Substitutions in a nanobody designed against HigB

The target is the mRNA interferase HigB, with this sequence: MRVISKKALLDFIKRHPGARSALLTWYSLAQACLAYGYNDLKQTFAGVDYVPPQYTVFDVGGNRFRIVAAIHYNRQSIFVRHVMTHAEYDLWTRKNLNS

The starting binder is a nanobody (VHH) of 121 residues: QVQLVESGGGLVQAGGSLRLSCAASGFTLSSGNTYWYRQAPGKEREWVAAIRGRRGTTRYADSVKGRFTISRDNAKNTVYLQMNSLKPEDTAVYYCNVETFDSRGTQTIYWGQGTQVTVSA

This is the structural model for those sequences.
Amino acid sequence: MRVISKKALLDFIKRHPGARSALLTWYSLAQACLAYGYNDLKQTFAGVDYVPPQYTVFDVGGNRFRIVAAIHYNRQSIFVRHVMTHAEYDLWTRKNLNS
Amino acid sequence: QVQLVESGGGLVQAGGSLRLSCAASGFTLSSGNTYWYRQAPGKEREWVAAIRGRRGTTRYADSVKGRFTISRDNAKNTVYLQMNSLKPEDTAVYYCNVETFDSRGTQTIYWGQGTQVTVSA
């Protein structure tokens, strides 16, 4: 699938150099992945969750990092919305997903 | 209102058959993906069968190939799992899982409540 964009990952790596190996591995897996729905993603990504209404969230680097994505399966495109530490993600969910 | 309703579970002897139904209301199954999962007590939920896309391409877990058949009736907006030659190890709660897509390709996922299947020796 197309990952939009690698820049979001590289910017996070600048702030968190220890994330480099995990995020670039994720990037390679995401590019090689042919998924036509969330269930196909789970065959490639052990740590992936569907977060309604619009997010797919990837656990990366042994639960240390999160990638929040919007995926358009008809375009085979993964839009990276956020790249976070686990702690940043927990805060983000309280502000954005609690209703 | 949006719902998935599973039915057709029950108690059956080994070698018997059951047909599970997954009926959708409030959204259309015909262009989406439908999966059957099952979960036995103390085990993780496992994939069983899938029917995918407008063409209705089917896939099966190795443990059920040749015994189970997934099908879709688009007019009734319902997916079926025909389970033949049932074994005690098929005992589980069976869940319907549906992936729908809007015009942008954004996915929405629905789960049913589950239906119990018990296969006695």
């Amino acid at each position: 699938m197309r990952v939009i964009s690698k820049k979001a990952l590289l910017d996070f790596i600048k702030r968190h150099p220890g994330a480099r190996s995990a995020l670039l591995t994720w990037y390679s897996l995401a590019q090689a992945c042919l998924a036509y729905g969330y269930n196909d993603l789970k065959q490639t990504f052990a740590g992936v969750d569907y977060v309604p209404p619009q997010y797919t969230v990837f656990d990366v680097g042994g639960n240390r990092f999160r990638i929040v994505a919007a995926i358009h399966y008809n375009r085979q495109s993964i839009f990276v919305r956020h790249v976070m530490t686990h702690a940043e993600y927990d805060l983000w969910t309280r502000k954005n997903l609690n209703s | 209102q949006v719902q998935l309703v599973e039915s057709g579970g029950g108690l059956v002897q080994a070698g018997g058959s059951l047909r599970l139904s997954c009926a959708a209301s409030g959204f259309t199954l015909s262009s989406g993906n439908t999966y059957w999962y099952r979960q036995a007590p103390g085990k993780e939920r496992e994939w069983v069968a899938a029917i995918r896309g407008r063409r209705g391409t089917t896939r099966y877990a190795d443990s059920v190939k040749g015994r189970f058949t997934i099908s879709r009736d688009n007019a009734k907006n319902t997916v079926y799992l025909q389970m033949n030659s049932l074994k005690p190890e098929d005992t589980a709660v069976y869940y319907c899982n549906v992936e729908t897509f809007d015009s942008r390709g954004t996915q929405t996922i629905y789960w049913g409540q589950g239906t119990q299947v018990t296969v006695s020796a």

All structures and outcomes here are computed predictions about the interface, not measurements. Residues are numbered sequentially along each chain, without an antibody numbering scheme.

The starting design meets HigB mainly through its CDR3 loop. There, Glu99 hydrogen bonds to the target backbone at Tyr38 and Asn39, while Phe101, Gln107 and Ile109 lie among target Tyr38, Tyr50 and Tyr73. The binder's backbone adds hydrogen bonds to target Tyr50, Tyr73 and Asn74. Binder Tyr35, Tyr37 and Asn97 gather around target Asn39, binder Asn33 bonds to the backbone of target Tyr36, and binder Arg52 forms a salt bridge with target Asp40. Each trial alters the binder and is compared with the running best, initially this design.

1. Here's my read on Phe101 to Thr: probably a loss in predicted affinity. The phenylalanine ring in CDR3 rests against target Tyr73, and with threonine the binder has no reliable placement. A small polar side chain presumably cannot replace that aromatic contact. The starting design stays.

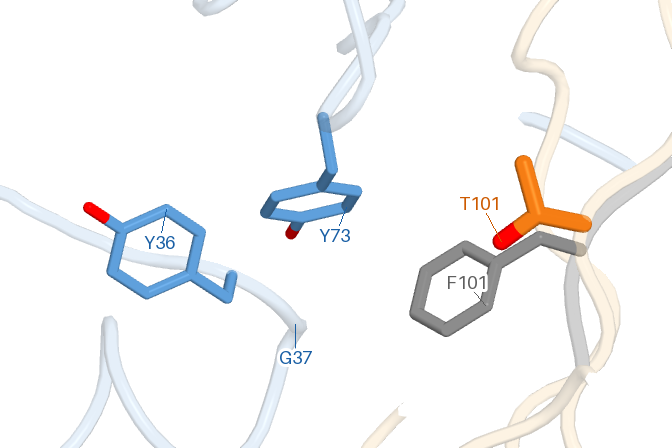
Phe101 to Thr, with the old side chain in gray, the new one in orange, and target Tyr36, Gly37 and Tyr73 in blue. These views use one predicted model apiece and draw its polar contacts as dashes; a bond that most other predictions lack is treated as absent in the text.

2. Gln107 to Val is predicted to favor complex formation strongly. This CDR3 position gives up its packing against target Gly37 and Tyr38 and a hydrogen bond to the Tyr38 backbone. Valine keeps the Tyr73 contact and the backbone hydrogen bond to Tyr50, and now also packs against Tyr50. A compact nonpolar group seems to suit these target rings better than an amide, which is costly to remove from water. Val107 is carried forward.

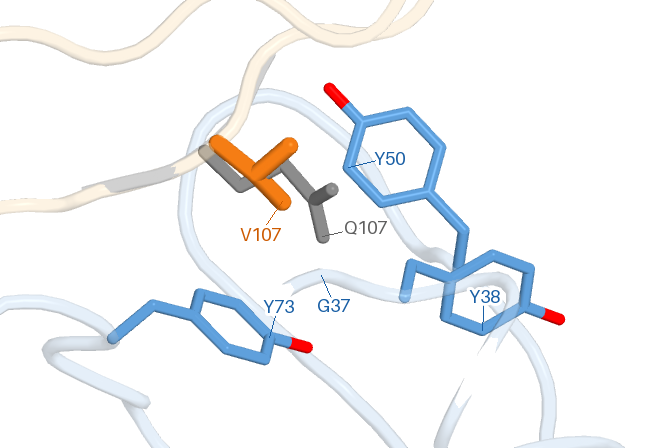
Gln107 to Val beside target Gly37, Tyr38, Tyr50 and Tyr73.

3. The binder bearing Tyr35 to Phe and Phe101 to Tyr is predicted to engage the target far less tightly than the running best does. One hydroxyl leaves the CDR1 ring touching target Asn39, and another joins the ring lying against target Gly37 and Tyr73. No dependable complex emerges, and either change could be responsible. Both are dropped.

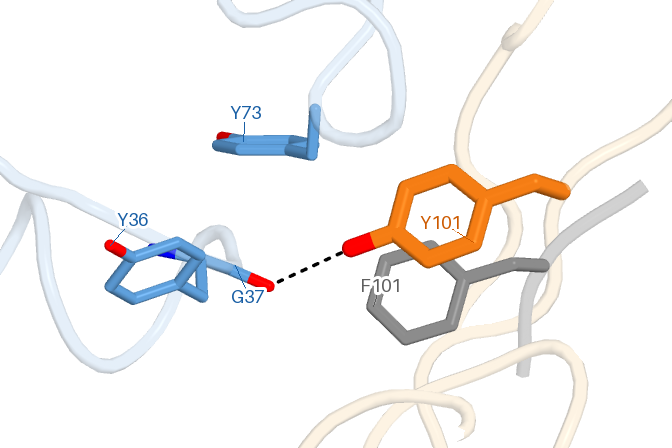
Phe101 to Tyr beside target Tyr36, Gly37 and Tyr73.

4. My read on Val107 to Ser: probably a large loss in predicted affinity. Valine sits against target Tyr50 and Tyr73, whereas the serine variant cannot be placed with confidence. Since both glutamine and serine fare worse, nonpolar surface appears to matter here beyond simply being small. Val107 stays.

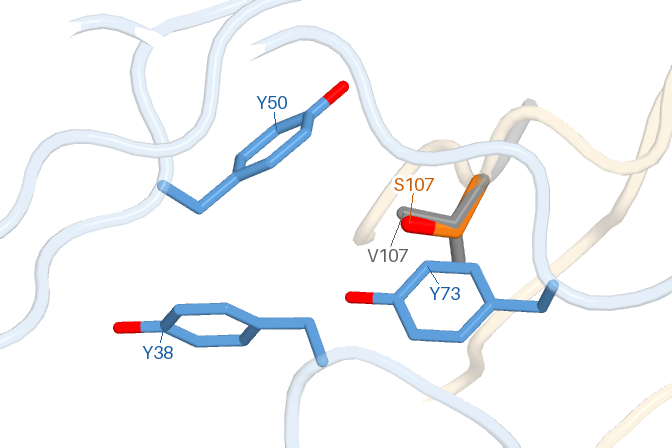
Val107 to Ser beside target Tyr38, Tyr50 and Tyr73.

5. Gly32 to Ser together with Val107 to Gln is expected to disfavor complex formation strongly. Position 32 in CDR1 makes no lasting target contact either way. Glutamine recovers its original contacts but loses valine's packing on target Tyr50. Binder Tyr37 also stops packing against target Asn39, as does binder Phe101 against target Gly37. Given trial 2, the return to glutamine probably accounts for the loss. Neither substitution is kept.

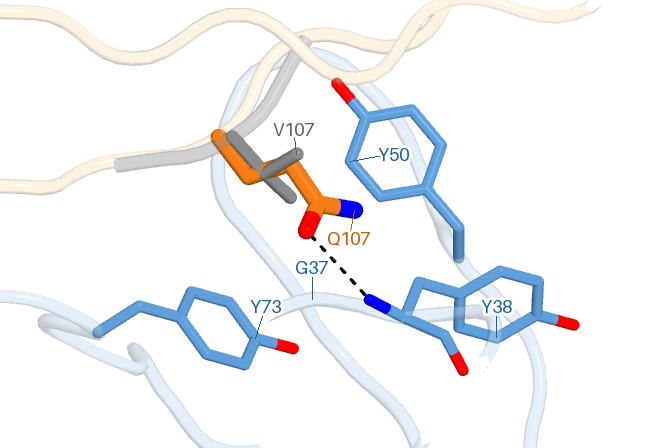
Val107 to Gln beside target Gly37, Tyr38, Tyr50 and Tyr73.

6. With Glu99 to Gln, the modelled binder engages the target far less tightly than the running best does. Glutamate hydrogen bonds to the backbone of target Tyr38 and Asn39 and to the Asn39 side chain, while the variant finds no convincing fit. Glutamine is similar in size but neutral, with a donor replacing one acceptor oxygen, which suggests that this stretch of backbone prefers a carboxylate. Glu99 stays.

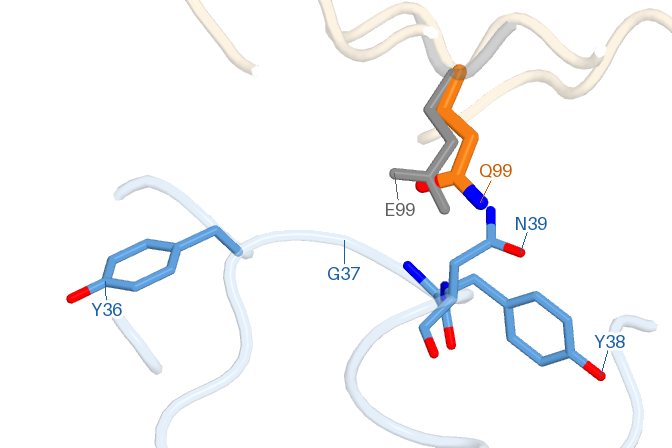
Glu99 to Gln, overlaid on the earlier design's pose, with target Tyr36, Gly37, Tyr38 and Asn39.

7. Here's my read on Tyr35 to Arg plus Arg59 to Tyr: probably a large drop in computed affinity. A flexible, charged chain replaces the ring against target Asn39, and CDR2 loses an arginine that only grazes target Gln43. The resulting complex is too uncertain to interpret, and the two effects cannot be separated. The pair is discarded.

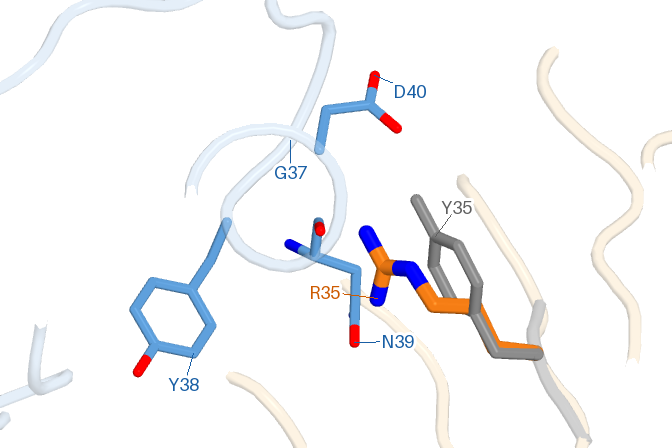
Tyr35 to Arg, overlaid on the earlier design's pose, with target Gly37, Tyr38, Asn39 and Asp40.

8. Glu99 to Val with Arg104 to His is predicted to weigh heavily against complex formation. Binder Arg104 in CDR3 only brushes target His72 and Asn74, whereas Glu99 makes hydrogen bonds that a valine side chain cannot. The variant has no reliable placement. Trial 6 makes the missing carboxylate the likelier cause, though histidine may contribute. Neither is kept.

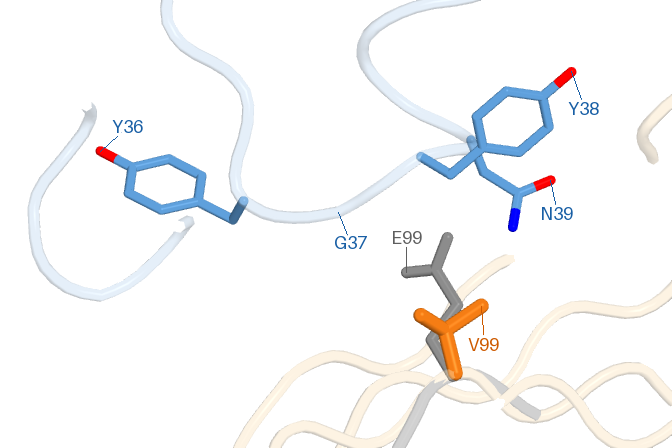
Glu99 to Val, overlaid on the earlier design's pose, with target Tyr36, Gly37, Tyr38 and Asn39.

9. The binder bearing Tyr35 to Lys is expected to hold the target far less tightly than the running best does. Tyrosine offers target Asn39 a broad, flat face, and with lysine no trustworthy arrangement is found. A narrow, charged chain is plausibly a poor replacement for that surface. Lysine is set aside.

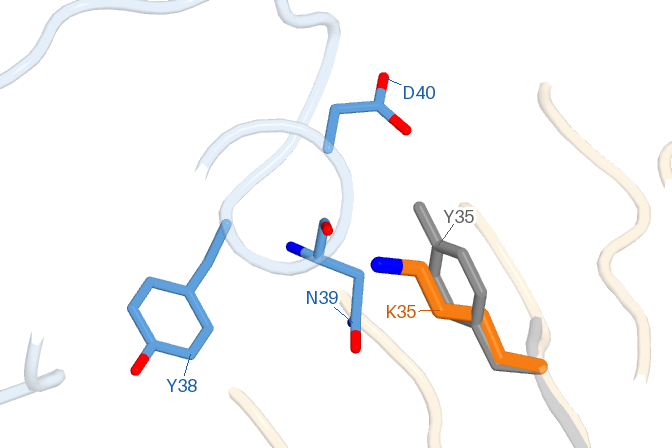
Tyr35 to Lys, overlaid on the earlier design's pose, with target Tyr38, Asn39 and Asp40.

10. I read Tyr35 to Val combined with Phe101 to Leu as a large loss in predicted affinity. Smaller aliphatic groups replace the ring on target Asn39 and the ring on target Gly37 and Tyr73, leaving the binding mode unresolved. Hydrophobicity alone seems insufficient at one or both positions. The running best is unchanged.

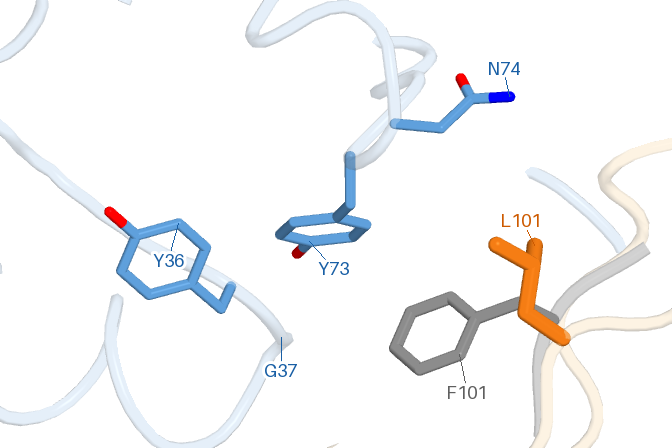
Phe101 to Leu, overlaid on the earlier design's pose, with target Tyr36, Gly37, Tyr73 and Asn74.

11. Asn33 to Ile likely disfavors complex formation, according to the prediction. This CDR1 position trades a hydrogen bond to the backbone of target Tyr36 for packing against the same residue. Meanwhile, target Asn39 loses its side-chain hydrogen bonds with binder Asn97 and Glu99 and its packing with binder Tyr37. The new nonpolar contact apparently does not repay those losses, and isoleucine is dropped.

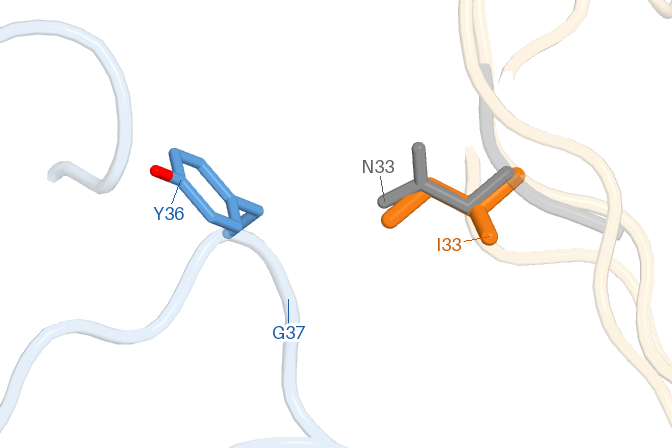
Asn33 to Ile beside target Tyr36 and Gly37.

12. The binder bearing Tyr35 to Trp is predicted to engage the target more tightly than the running best does. Both rings lie against target Asn39, and binder Glu99 actually loses its bond to that side chain, so the contacts alone do not explain the gain. The broader indole may cover Asn39 better, which would fit the poor result with lysine. Trp35 is carried forward alongside Val107.

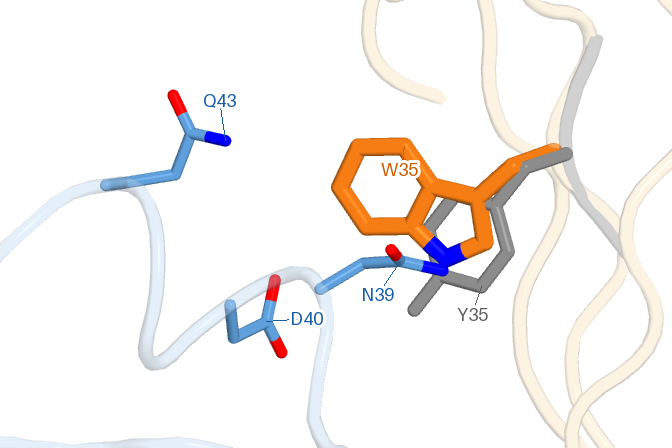
Tyr35 to Trp beside target Asn39, Asp40 and Gln43.

13. Here's my read on Glu99 to Leu: probably a large loss in modelled affinity. In the running best, glutamate still bonds to the backbone of target Tyr38 and Asn39. Leucine's side chain cannot accept hydrogen bonds, and the variant lacks a well-defined position on HigB. As with glutamine, the missing carboxylate is the likely reason. Glu99 stays.

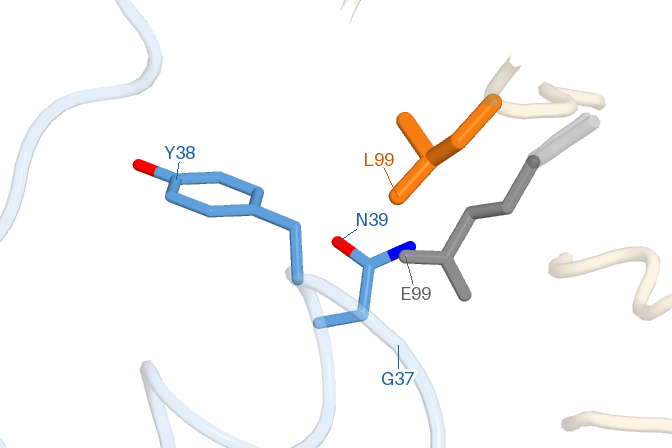
Glu99 to Leu, overlaid on the earlier design's pose, with target Gly37, Tyr38 and Asn39.

14. Thr106 to Phe is expected to leave complex formation essentially unaffected. Threonine in CDR3 only skims target Pro53, Gln54, Ile71 and His72. Phenylalanine settles against target Gln54, Ala70, Ile71 and His72, and the backbone of binder Arg104 gains a hydrogen bond to His72. Why these extra contacts bring no clear benefit is not evident. The substitution is not adopted.

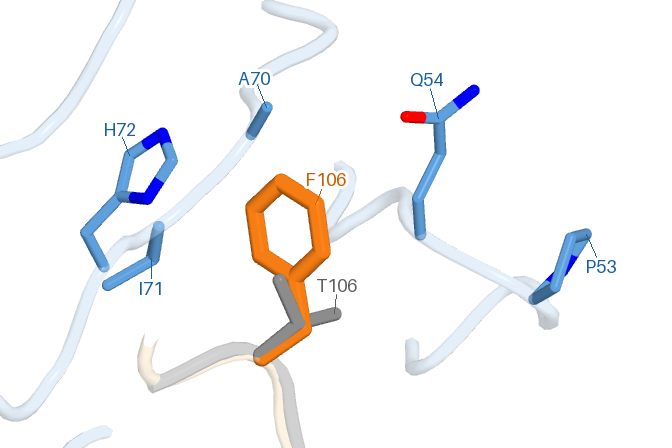
Thr106 to Phe beside target Pro53, Gln54, Ala70, Ile71 and His72.

15. With Phe101 to Val, the binder is predicted to engage the target far less tightly than the running best does. The ring spanning target Gly37 and Tyr73 is removed, and no dependable complex remains. Like threonine, valine is short and branches near the backbone, so it probably cannot cover the same surface. Phe101 stays.

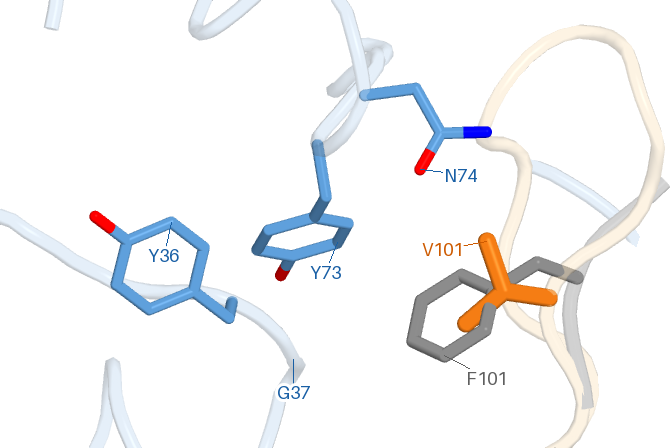
Phe101 to Val beside target Tyr36, Gly37, Tyr73 and Asn74.

16. My read on Arg59 to Asp: probably no real difference in predicted affinity. In the running best, this CDR2 arginine forms a salt bridge with target Asp40, whereas aspartate makes no persistent contact. The bridge seems to contribute little, perhaps because water competes for it or because binder Arg52 also pairs with Asp40. Arg59 is retained.

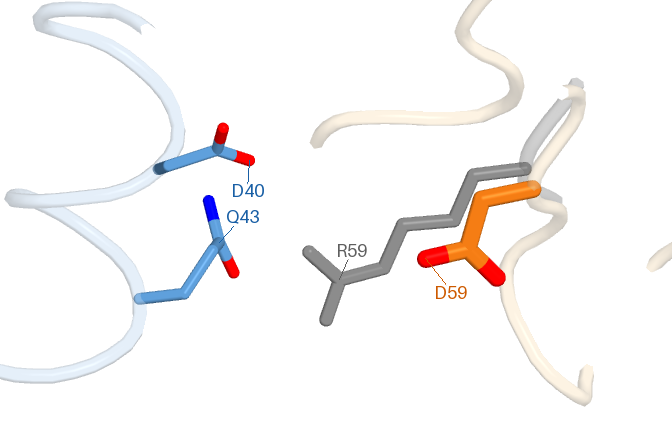
Arg59 to Asp beside target Asp40 and Gln43.

17. Asn33 to Tyr together with Thr106 to Leu is predicted to favor complex formation. Tyrosine gives up the bond to the target Tyr36 backbone, but packs along target Tyr36, Gly37 and Asp40 and hydrogen bonds to Asp40, which loses its salt bridge with binder Arg52. Leucine covers target Gln54, Ala70, Ile71 and His72. Binder Glu99 shifts its packing from target Asn39 to Tyr38 and regains its bond to the Asn39 side chain, while binder Asp102 gains one to target Gln54. Similar packing at position 106 made little difference in trial 14, hinting at a role for tyrosine, but neither substitution is tested alone. Both are carried forward.

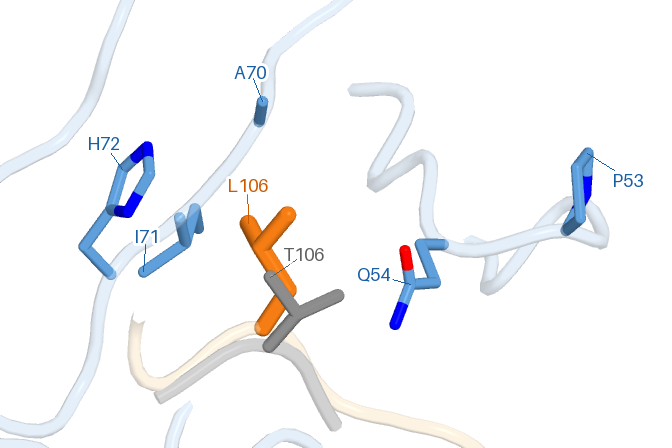
Thr106 to Leu beside target Pro53, Gln54, Ala70, Ile71 and His72.

18. The binder bearing Gly105 to Asp is expected to engage the target far less tightly than the running best does. Aspartate contacts target His72 and Asn74 and hydrogen bonds to Asn74. However, the backbone-to-backbone bond between position 105 and target Tyr73 disappears, as does the bond from the backbone of binder Ser103 to target Asn74. Glycine can adopt backbone angles that other residues resist, and CDR3 may need that freedom here. Gly105 stays.

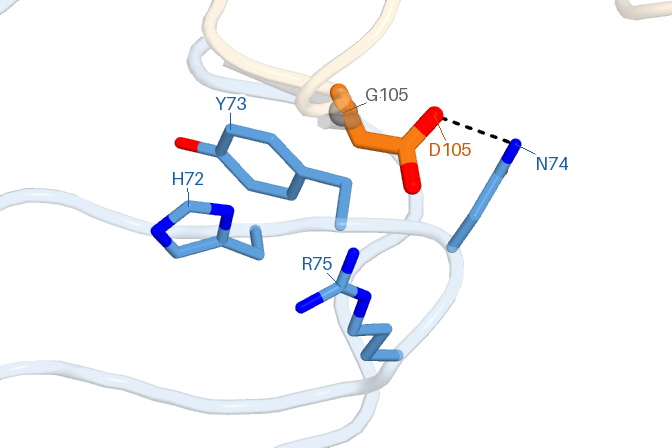
Gly105 to Asp beside target His72, Tyr73, Asn74 and Arg75.

The best design overall comes from trial 17 and carries Asn33 to Tyr, Tyr35 to Trp, Thr106 to Leu and Gln107 to Val. Its interface is modelled with confidence, and it is predicted to bind far better than the starting design.

Its sequence is: QVQLVESGGGLVQAGGSLRLSCAASGFTLSSGYTWWYRQAPGKEREWVAAIRGRRGTTRYADSVKGRFTISRDNAKNTVYLQMNSLKPEDTAVYYCNVETFDSRGLVTIYWGQGTQVTVSA

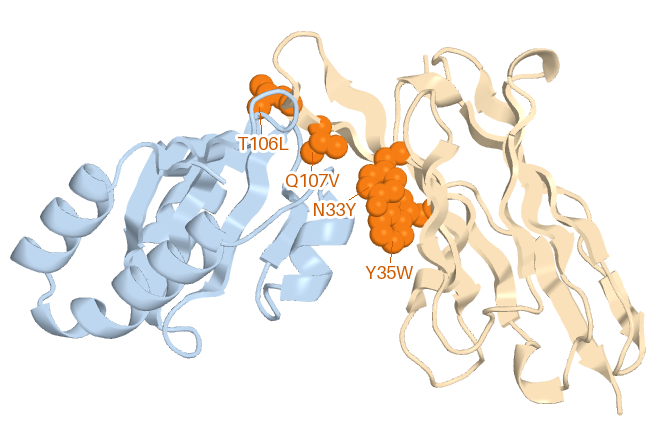
The whole final complex, with the target in pale blue, the binder in pale orange and the side chains that differ from the start as orange spheres.

What does HigB want from a binder? Around target Gly37 to Asp40, the predictions favor a carboxylate at binder position 99 to accept backbone hydrogen bonds, and a broad aromatic ring at position 35, with tryptophan the best of those tried. Binder Tyr37 and Asn97 also bond to target Asn39, though neither is varied. Against the target's Tyr50 and Tyr73, they favor a compact nonpolar valine at position 107, with phenylalanine at 101 also resting on Tyr73 and glycine at 105 pairing with its backbone. Binder Tyr33 and Leu106 are favored as a pair, while position 59 tolerates a charge reversal when tested before that pair is added.

The predictions argue against neutral replacements for binder Glu99, short branched residues at 101, serine or glutamine at 107, lysine at 35, isoleucine at 33 and aspartate at 105. Added contacts alone do not reliably help. The favored designs fit nonpolar and aromatic side chains to HigB while preserving the hydrogen bonds that binder Glu99 and Gly105 make to its backbone.